Design review of a minibinder against an Aspergillus fungal N-terminal domain-containing protein

The site on this Aspergillus fungal N-terminal domain-containing protein posed a problem of mixed chemistry. Its helices carried leucine, isoleucine and methionine beside acidic and basic side chains, so a binder had to cover a greasy surface while accommodating charges that prefer water.

Target sequence, possibly one domain of the protein: MSDSTGNMPNYNEILSQISVNLNNALNTFGASSRQYQTVLEILKDCLRRIDRDQDHKPQALDADTLSLAMGFLEIGNTASA

Starting binder, 71 residues: PSEIIKKLKEKAPETAEIIIAFIAKFVDKGELEPAAKIAKKFANRFERRGRYENAEIMRLVLEEILEMMKQ

A model of the two together, with the target as the first chain:
């Protein structure tokens, strides 16, 4: 499939791609950067959308993929210990 | 689905709320092992980072899941 329009979203692959983007932004710009925080907001929006969609059309979520993605939520919120 | 977990989700700050929402999805599907794994992971991470309110909420979620697994 060369286009993904019209297919059910594969949330495991979407979360995996967002995790790659977050890791790249972290390594390039740092956790406090605007670039990292922008992708982090994308992650939050995606997670909230998945949460709502699961009420009507549940998909299998991979726990490892989900856990990795959610781990980035903590990195961006720490200024000092 | 556990009402205790839903109530803990509503108490939680934004970061923990999101995590608990997905833990609840695994619990609702009967996949208690993945739910417990995630809850334990984030309880430990919150504690190590000094986020003690989040850690306590996540430990309460974990304890509820473990009780469900005993049944």
């Amino acid at each position: 499939m060369s286009d993904s329009t019209g297919n059910m979203p594969n949330y495991n692959e979407i979360l995996s791609q967002i995790s790659v983007n977050l890791n790249n932004a972290l390594n390039t710009f740092g956790a406090s950067s605007r670039q990292y925080q922008t992708v982090l907001e994308i992650l939050k929006d995606c997670l909230r959308r998945i949460d709502r969609d699961q009420d009507h059309k549940p998909q299998a979520l991979d726990a490892d993929t989900l856990s990795l993605a959610m781990g980035f939520l903590e990195i961006g919120n720490t200024a000092s210990a | 689905p556990s009402e205790i977990i839903k109530k803990l989700k509503e108490k939680a700050p934004e970061t923990a709320e999101i995590i608990i929402a997905f833990i609840a999805k695994f619990v609702d599907k009967g996949e208690l092992e993945p739910a417990a794994k995630i809850a334990k992971k984030f309880a430990n991470r919150f504690e190590r980072r000094g986020r003690y309110e989040n850690a306590e909420i996540m430990r309460l979620v974990l304890e509820e899941i473990l009780e469900m697994m005993k049944q």

All structures and binding effects here were computed rather than measured, and are at best reasonable guesses.

At the start, binder helix 2 laid Ile18, Ile19, Phe22 and Phe26 across a patch that included target Leu47, Leu66, Met70 and Leu73. Binder helix 3 ran along target Asp64, Ser67, Gly71 and Glu74. Each mutant was made from, and compared with, the best design up to that point, called the baseline.

1. F22K/F26L/K41F changed both helices. Binder Phe22 had rested against target Leu47, Ile50, Asp51, Leu61, Leu66 and Met70, Phe26 against target Ala63 and Leu66, and Lys41 had hydrogen-bonded to target Ser67. The result was a predicted loss of affinity. Lys22 formed a salt bridge with target Asp51 but left Ile50, Leu61 and Leu66, while Leu26 only grazed target Gln54 and Phe41 leaned on Ser67. The new charge pair probably could not repay the lost nonpolar contact.

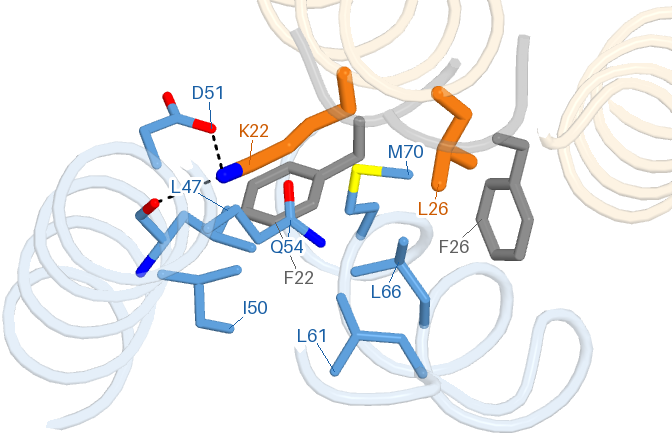
F22K/F26L near target Leu47, Asp51, Leu66 and Met70, with old side chains gray, new ones orange and target residues blue. Here and below, any dashes link polar atoms that lie close in one sampled model; the discussion ignores those that don't recur across predictions.

2. E14Y/F42M replaced binder Glu14, which had paired with target Arg48, and Phe42, which had covered target Met70 and Gly71. This mutant was predicted to bind more loosely. Tyr14 brushed target Arg48 and Asn77, and Met42 shifted to target Ser67. Losing either the salt bridge or the flat ring over glycine could have been responsible.

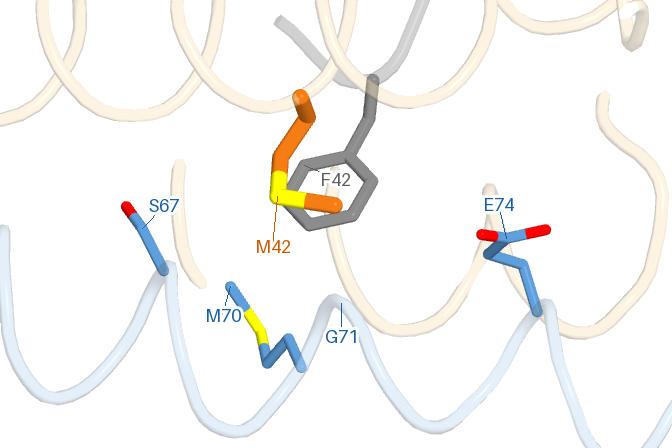
F42M beside target Ser67, Met70, Gly71 and Glu74.

3. F22D/R45K/M58L altered the binder's central Phe22, its Arg45, which had met target Gly71 and Glu74, and Met58 in helix 4, which had no lasting target contact. With these swaps, the modelled complex seemed far more loosely bound. The binder could not be placed reliably, so no new contacts could be read. The cost of burying aspartate among nonpolar side chains was a plausible cause.

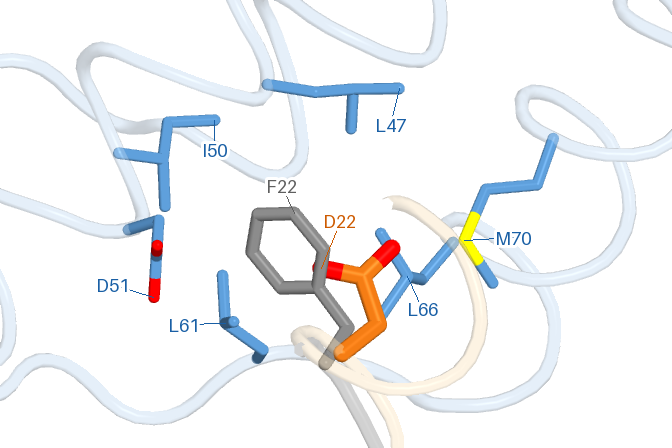
F22D laid onto the earlier design's pose, among target Leu47, Ile50, Asp51, Leu66 and Met70.

4. E17S/K41L/F42Y changed binder Glu17, off the interface in helix 2, along with Lys41 by target Ser67 and Phe42 over target Met70 and Gly71. The binder bearing them was expected to engage less tightly than the baseline. Tyr42 kept the ring contacts and hydrogen-bonded to the target backbone at Ser67 and Gly71, while Leu41 lost the lysine's hydrogen bonds. Stripping water from the new hydroxyl may have cost more than it returned, though that swap was not isolated.

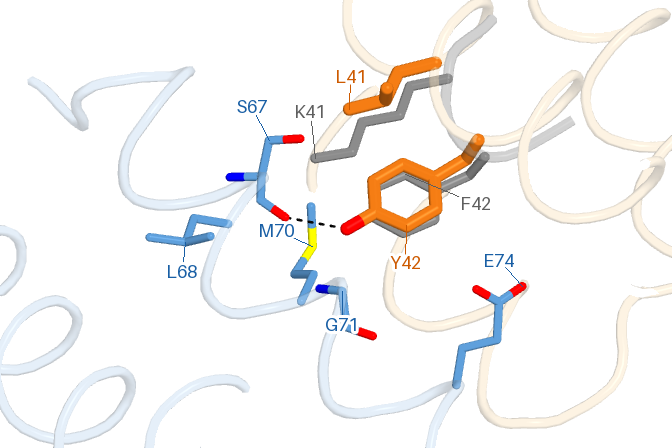
F42Y/K41L beside target Ser67, Met70 and Gly71.

5. P34N/R45K changed two helix 3 residues: binder Pro34 had skimmed target Ala63, and Arg45 had touched target Gly71 and paired with Glu74. Predicted affinity came out about level, and the baseline stayed. Asn34 settled against Ala63, and Lys45 touched Glu74 without a salt bridge. Either that bridge mattered little or the swaps offset each other.

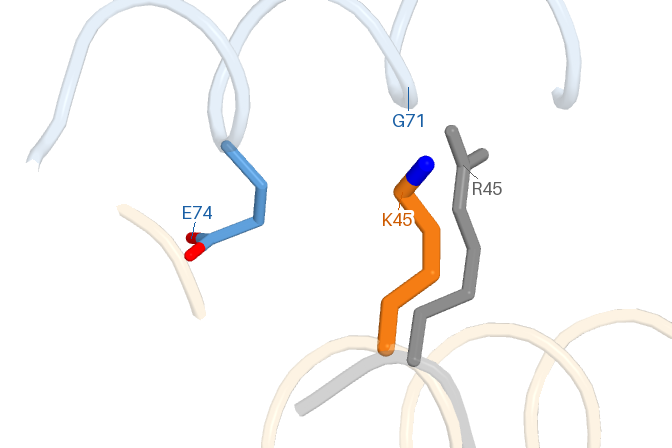
R45K beside target Gly71 and Glu74.

6. E14S/F26L/K41A shortened three binder side chains, which had met target Arg48, the Ala63 and Leu66 patch, and Ser67, respectively. The prediction for this binder was much looser binding. No dependable arrangement of the complex emerged. Weakening several separate attachments at once may have been too much, but no single swap could be blamed.

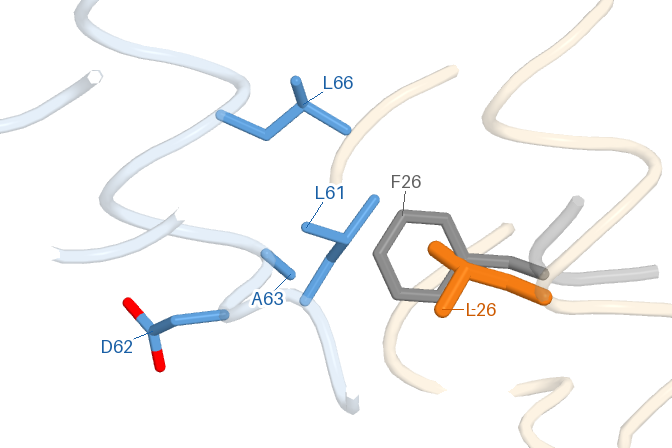
F26L near target Leu61, Ala63 and Leu66.

7. I18L/R45Q/R49K replaced binder Ile18, which had lain on target Leu47 and Leu73, and both helix 3 arginines near target Glu74. With these swaps, the computed complex seemed about as tightly bound, and none was kept. Leu18 traded target Leu73 for Arg48, while Gln45 and Lys49 made only faint contact. The arginines thus appeared to contribute less than their contacts suggested.

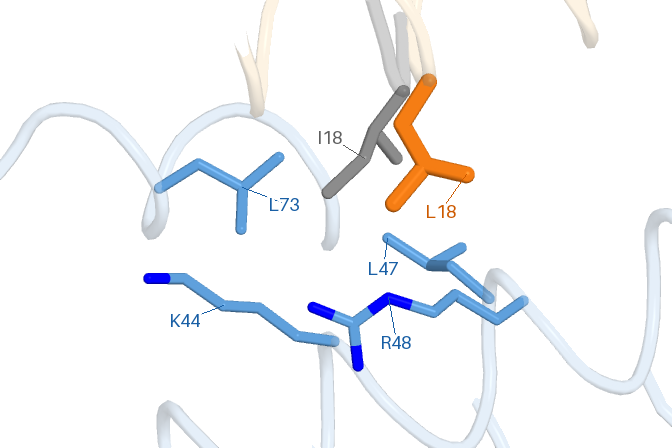
I18L among target Lys44, Leu47, Arg48 and Leu73.

8. E17R/R49Y reversed the charge at the binder's noncontacting Glu17 and replaced Arg49, which had rested on target Glu74 and Thr78. The mutant was predicted to engage about as tightly as the baseline, which was retained. Arg17 found no steady partner, and Tyr49 still lay against Glu74. A ring could apparently stand in for arginine at this edge.

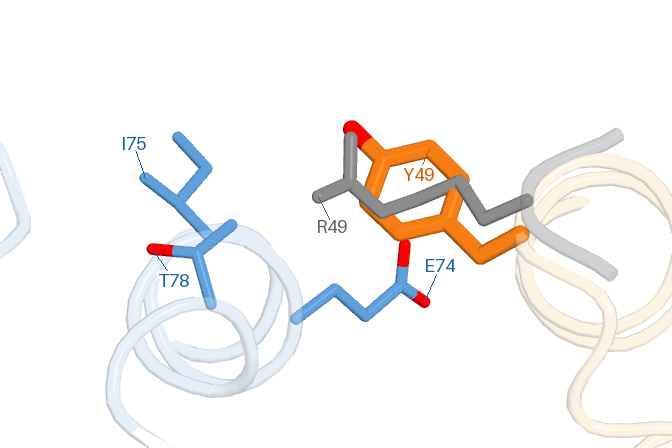
R49Y near target Glu74, Ile75 and Thr78.

9. I18F/F22Y enlarged binder Ile18, over target Leu47 and Leu73, and added a hydroxyl to Phe22 in the middle of the nonpolar patch. A large loss of predicted affinity followed. Tyr22 hydrogen-bonded to the target backbone at Leu47 and Asp51 but left Ile50 and Leu61. Phe18 reached target Arg48, whose salt bridge with binder Glu14 disappeared. Extra bulk, a buried hydroxyl or both probably disturbed the seating of helix 2.

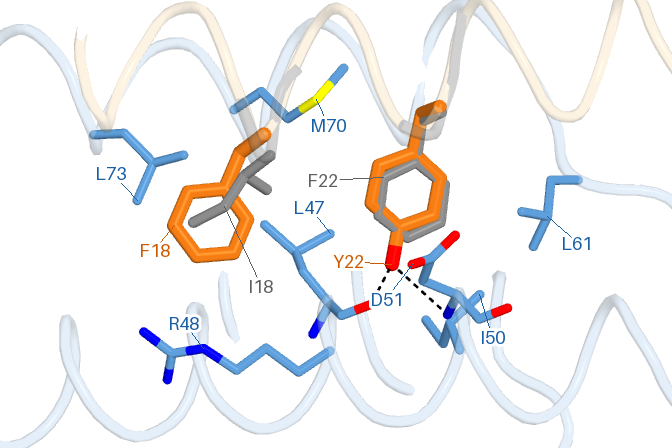
F22Y/I18F among target Leu47, Arg48, Asp51, Met70 and Leu73.

10. I18W/R45T/F46Y put a still larger ring in place of binder Ile18 and changed Arg45 and Phe46, both in contact with target Glu74. The modelled complex seemed about as tightly bound, leaving the baseline unchanged. Trp18 lay on target Leu47 and Arg48, Thr45 lost contact, and Tyr46 hydrogen-bonded to Glu74. Position 18 seemed able to take bulk, which cast suspicion on Tyr22 in the previous mutant.

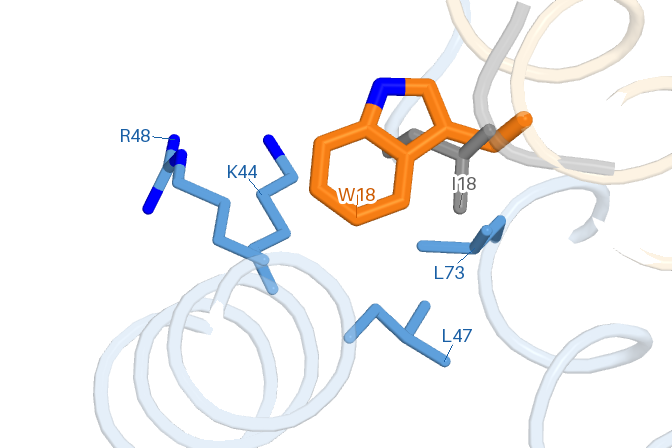
I18W among target Lys44, Leu47, Arg48 and Leu73.

11. P13D/F22L/M58L put a smaller hydrocarbon where binder Phe22 had covered the nonpolar patch, and changed the noncontacting Pro13, in a loop, and Met58. This binder was predicted to engage more tightly and became the baseline. Leu22 held target Leu47, Ile50, Leu66 and Met70 but no longer pressed on Asp51 or Leu61. Leucine may have fitted the patch more comfortably, although Asp13 and Leu58, still away from the target, could have helped through the binder's fold.

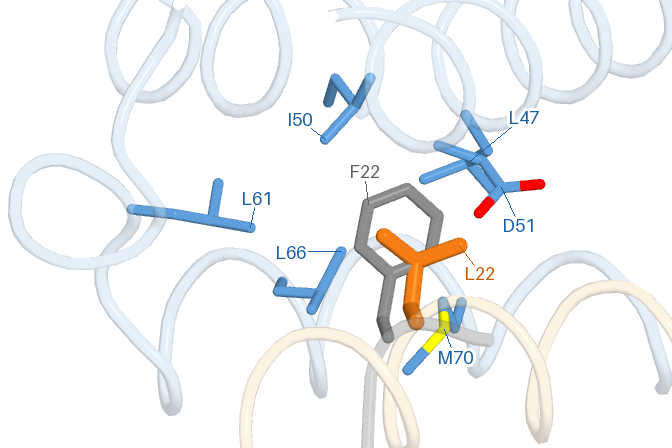
F22L among target Leu47, Ile50, Leu66 and Met70.

12. I18F/L22Y/K37A changed binder Ile18, now against target Lys44, Leu47 and Leu73, the new central Leu22, and Lys37, the helix 3 partner of target Asp64. Predicted affinity fell sharply. Phe18 added target Arg48, Tyr22 again bonded to the target backbone at Leu47 and Asp51, and Ala37 lost the salt bridge. The resemblance to mutant 9 suggested that tyrosine suited this spot poorly, though it was never tried without Phe18.

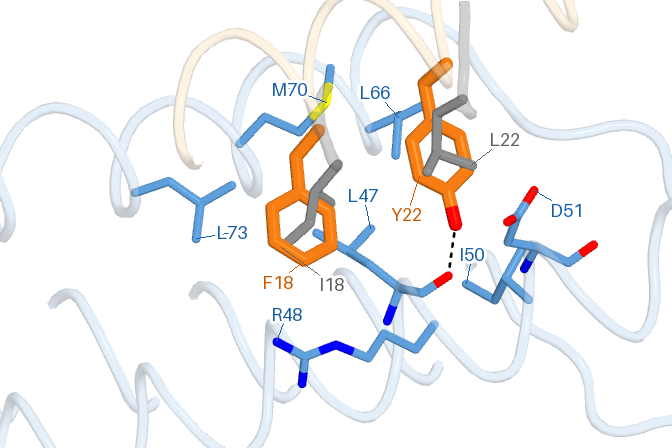
L22Y/I18F among target Leu47, Arg48, Asp51, Leu66 and Met70.

13. K29Q/R49Q neutralized binder Lys29 in helix 2, which had grazed target Gln59, and Arg49, which had touched target Glu74 and hydrogen-bonded to Thr78. This mutant was computed to bind more loosely. Gln29 met target Pro58, while Gln49 scarcely reached its partners. Removing positive charge beside an acid-rich surface might explain the loss, but Arg49 had been replaced before without evident cost.

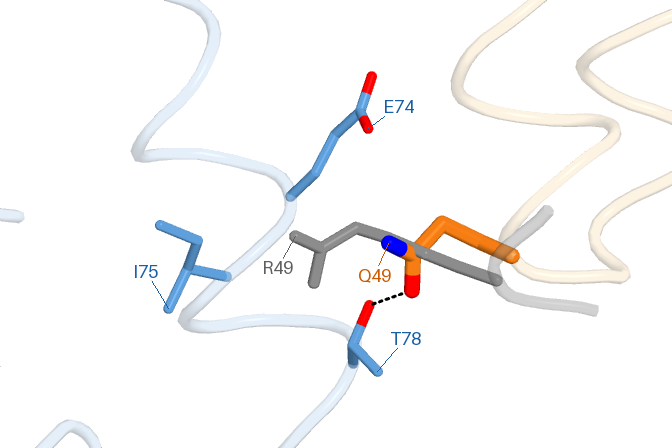
R49Q near target Glu74, Ile75 and Thr78.

14. A21Y/K41Y/R45Q changed binder Ala21, in light contact with target Asp51 from helix 2, and Lys41 and Arg45, hydrogen-bonded to target Ser67 and the Gly71 backbone, respectively. With them, the predicted complex seemed far more loosely bound. Its geometry was too uncertain to assign contacts. Since Gln45 had been tolerated in mutant 7, crowding by one or both tyrosines was the likelier cause.

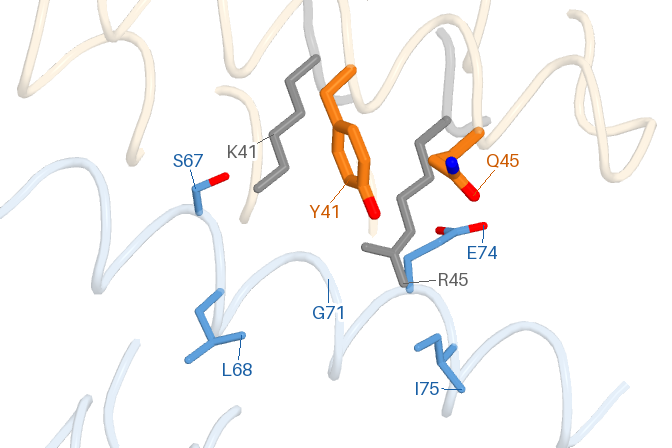
R45Q/K41Y near target Ser67, Gly71 and Glu74.

15. P1S/K37R replaced the binder's first residue, which had no steady target contact, and Lys37, paired with target Asp64. The binder bearing both was expected to engage more tightly, and both were carried forward. Arg37 kept the salt bridge and Ser1 remained off the interface. Arginine's broad charged group may have suited the carboxylate better, but the contacts did not explain the gain.

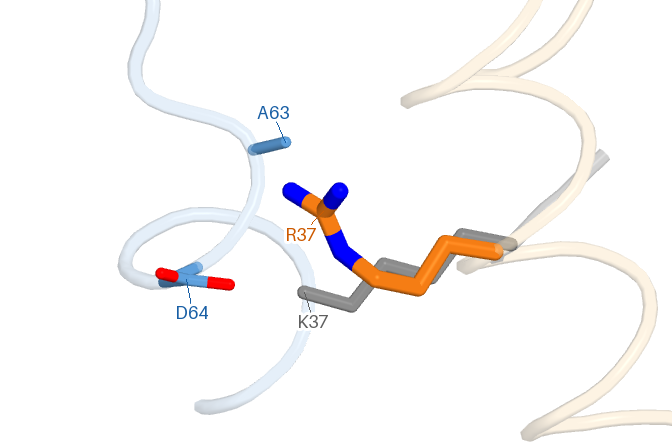
K37R beside target Ala63 and Asp64.

16. L22E/K41A/F46L changed binder Leu22 on the nonpolar patch, Lys41 at target Ser67 and Phe46 against target Glu74. The outcome was a large predicted loss of affinity. Glu22 kept target Leu47 and Met70 but gave up Ile50 and Leu66, Ala41 made no lasting contact, and Leu46 still met Glu74. As with lysine and aspartate, a charge at position 22 was the probable fault.

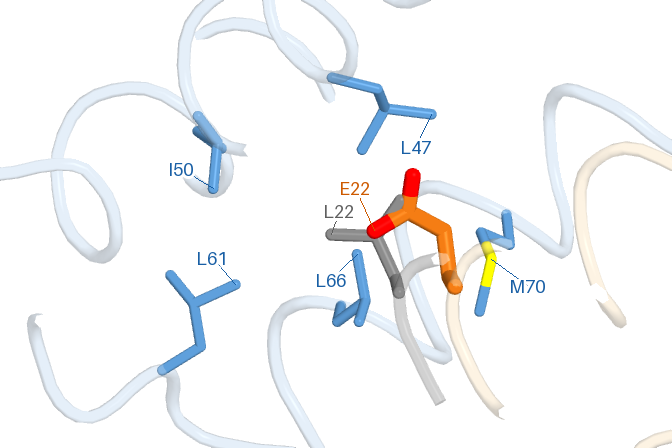
L22E among target Leu47, Ile50, Leu66 and Met70.

17. E14R/K41S reversed the charge of binder Glu14, by then paired with target Lys44 and Arg48, and shortened Lys41, bonded to target Ser67. This mutant was predicted to bind much like the baseline and was not adopted. Arg14 lost both bridges and Ser41 only brushed Ser67, while binder Lys25 gained a bridge to target Asp51. The lost polar links seemed dispensable or readily compensated.

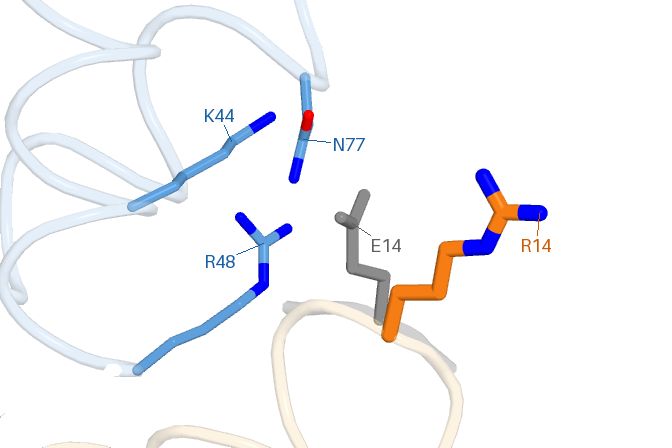
E14R near target Lys44, Arg48 and Asn77.

18. K41A/R51L/M68L changed binder Lys41, still bonded to target Ser67, the loop residue Arg51, which had skimmed target Asn77, and the noncontacting Met68 in helix 4. With these swaps, the modelled complex seemed more tightly bound, and all were kept. Ala41 and Leu68 had no steady partners, and Leu51 stayed marginal. Elsewhere, binder Glu14 settled against target Lys44, and Lys25 engaged target Asp51 and Gln54. Helix 2 may have seated better, but the contacts singled out no swap.

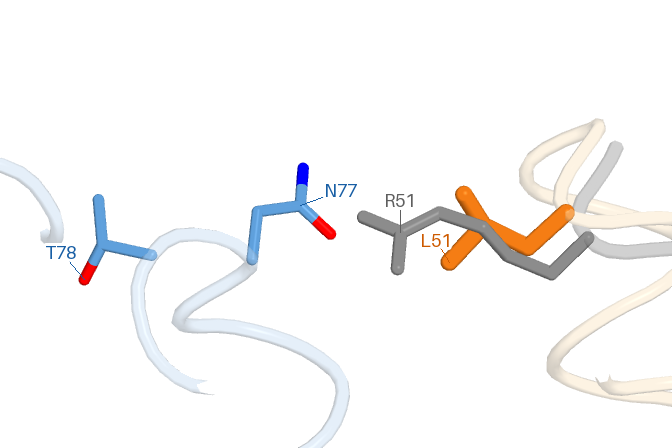
R51L near target Asn77 and Thr78.

Mutant 18 was the best design overall. It carried P1S/P13D/F22L/K37R/K41A/R51L/M58L/M68L, had a confidently modelled interface and was predicted to bind far better than the starting binder.

Final sequence: SSEIIKKLKEKADETAEIIIALIAKFVDKGELEPAARIAKAFANRFERRGLYENAEILRLVLEEILELMKQ

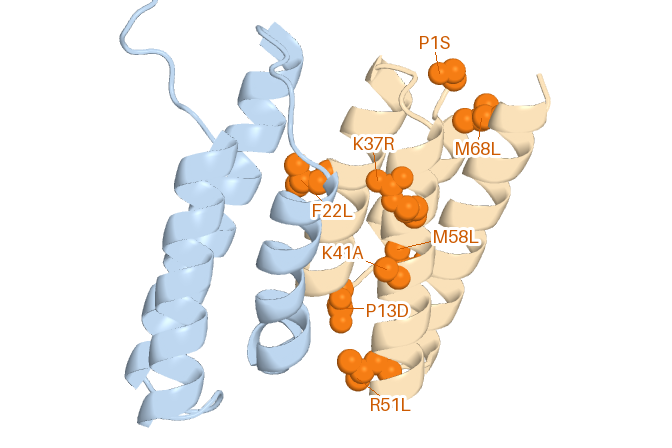
The final complex, with the target pale blue, the binder pale orange and side chains that differ from the start as orange spheres.

The predictions favored a nonpolar core on binder helix 2, centered on Leu22 against target Leu47, Ile50, Leu66 and Met70 and flanked by binder Ile18, Ile19 and Phe26. On helix 3, they favored Phe42 over target Met70 and Gly71. Position 18 also accepted leucine or tryptophan, whereas every mutant that replaced Phe26 or Phe42 fared worse, always alongside other swaps.

Around that core, the favored design matched charges: binder Glu14 with target Lys44 and Arg48, Lys25 with target Asp51 and Asp55, and Arg45 and Arg49 with target Glu74, which binder Phe46 also touched. Positions 14, 45 and 49 each tolerated some replacement, and Lys41 was not needed. Arg37 arrived with a predicted gain, although its bridge to target Asp64 was not among the final contacts. Above all, the predictions favored keeping position 22 a hydrocarbon, avoiding a charge or tyrosine there even when it offered a new salt bridge or hydrogen bond. More tentatively, they favored avoiding bulky nonpolar or aromatic side chains at positions 21 and 41.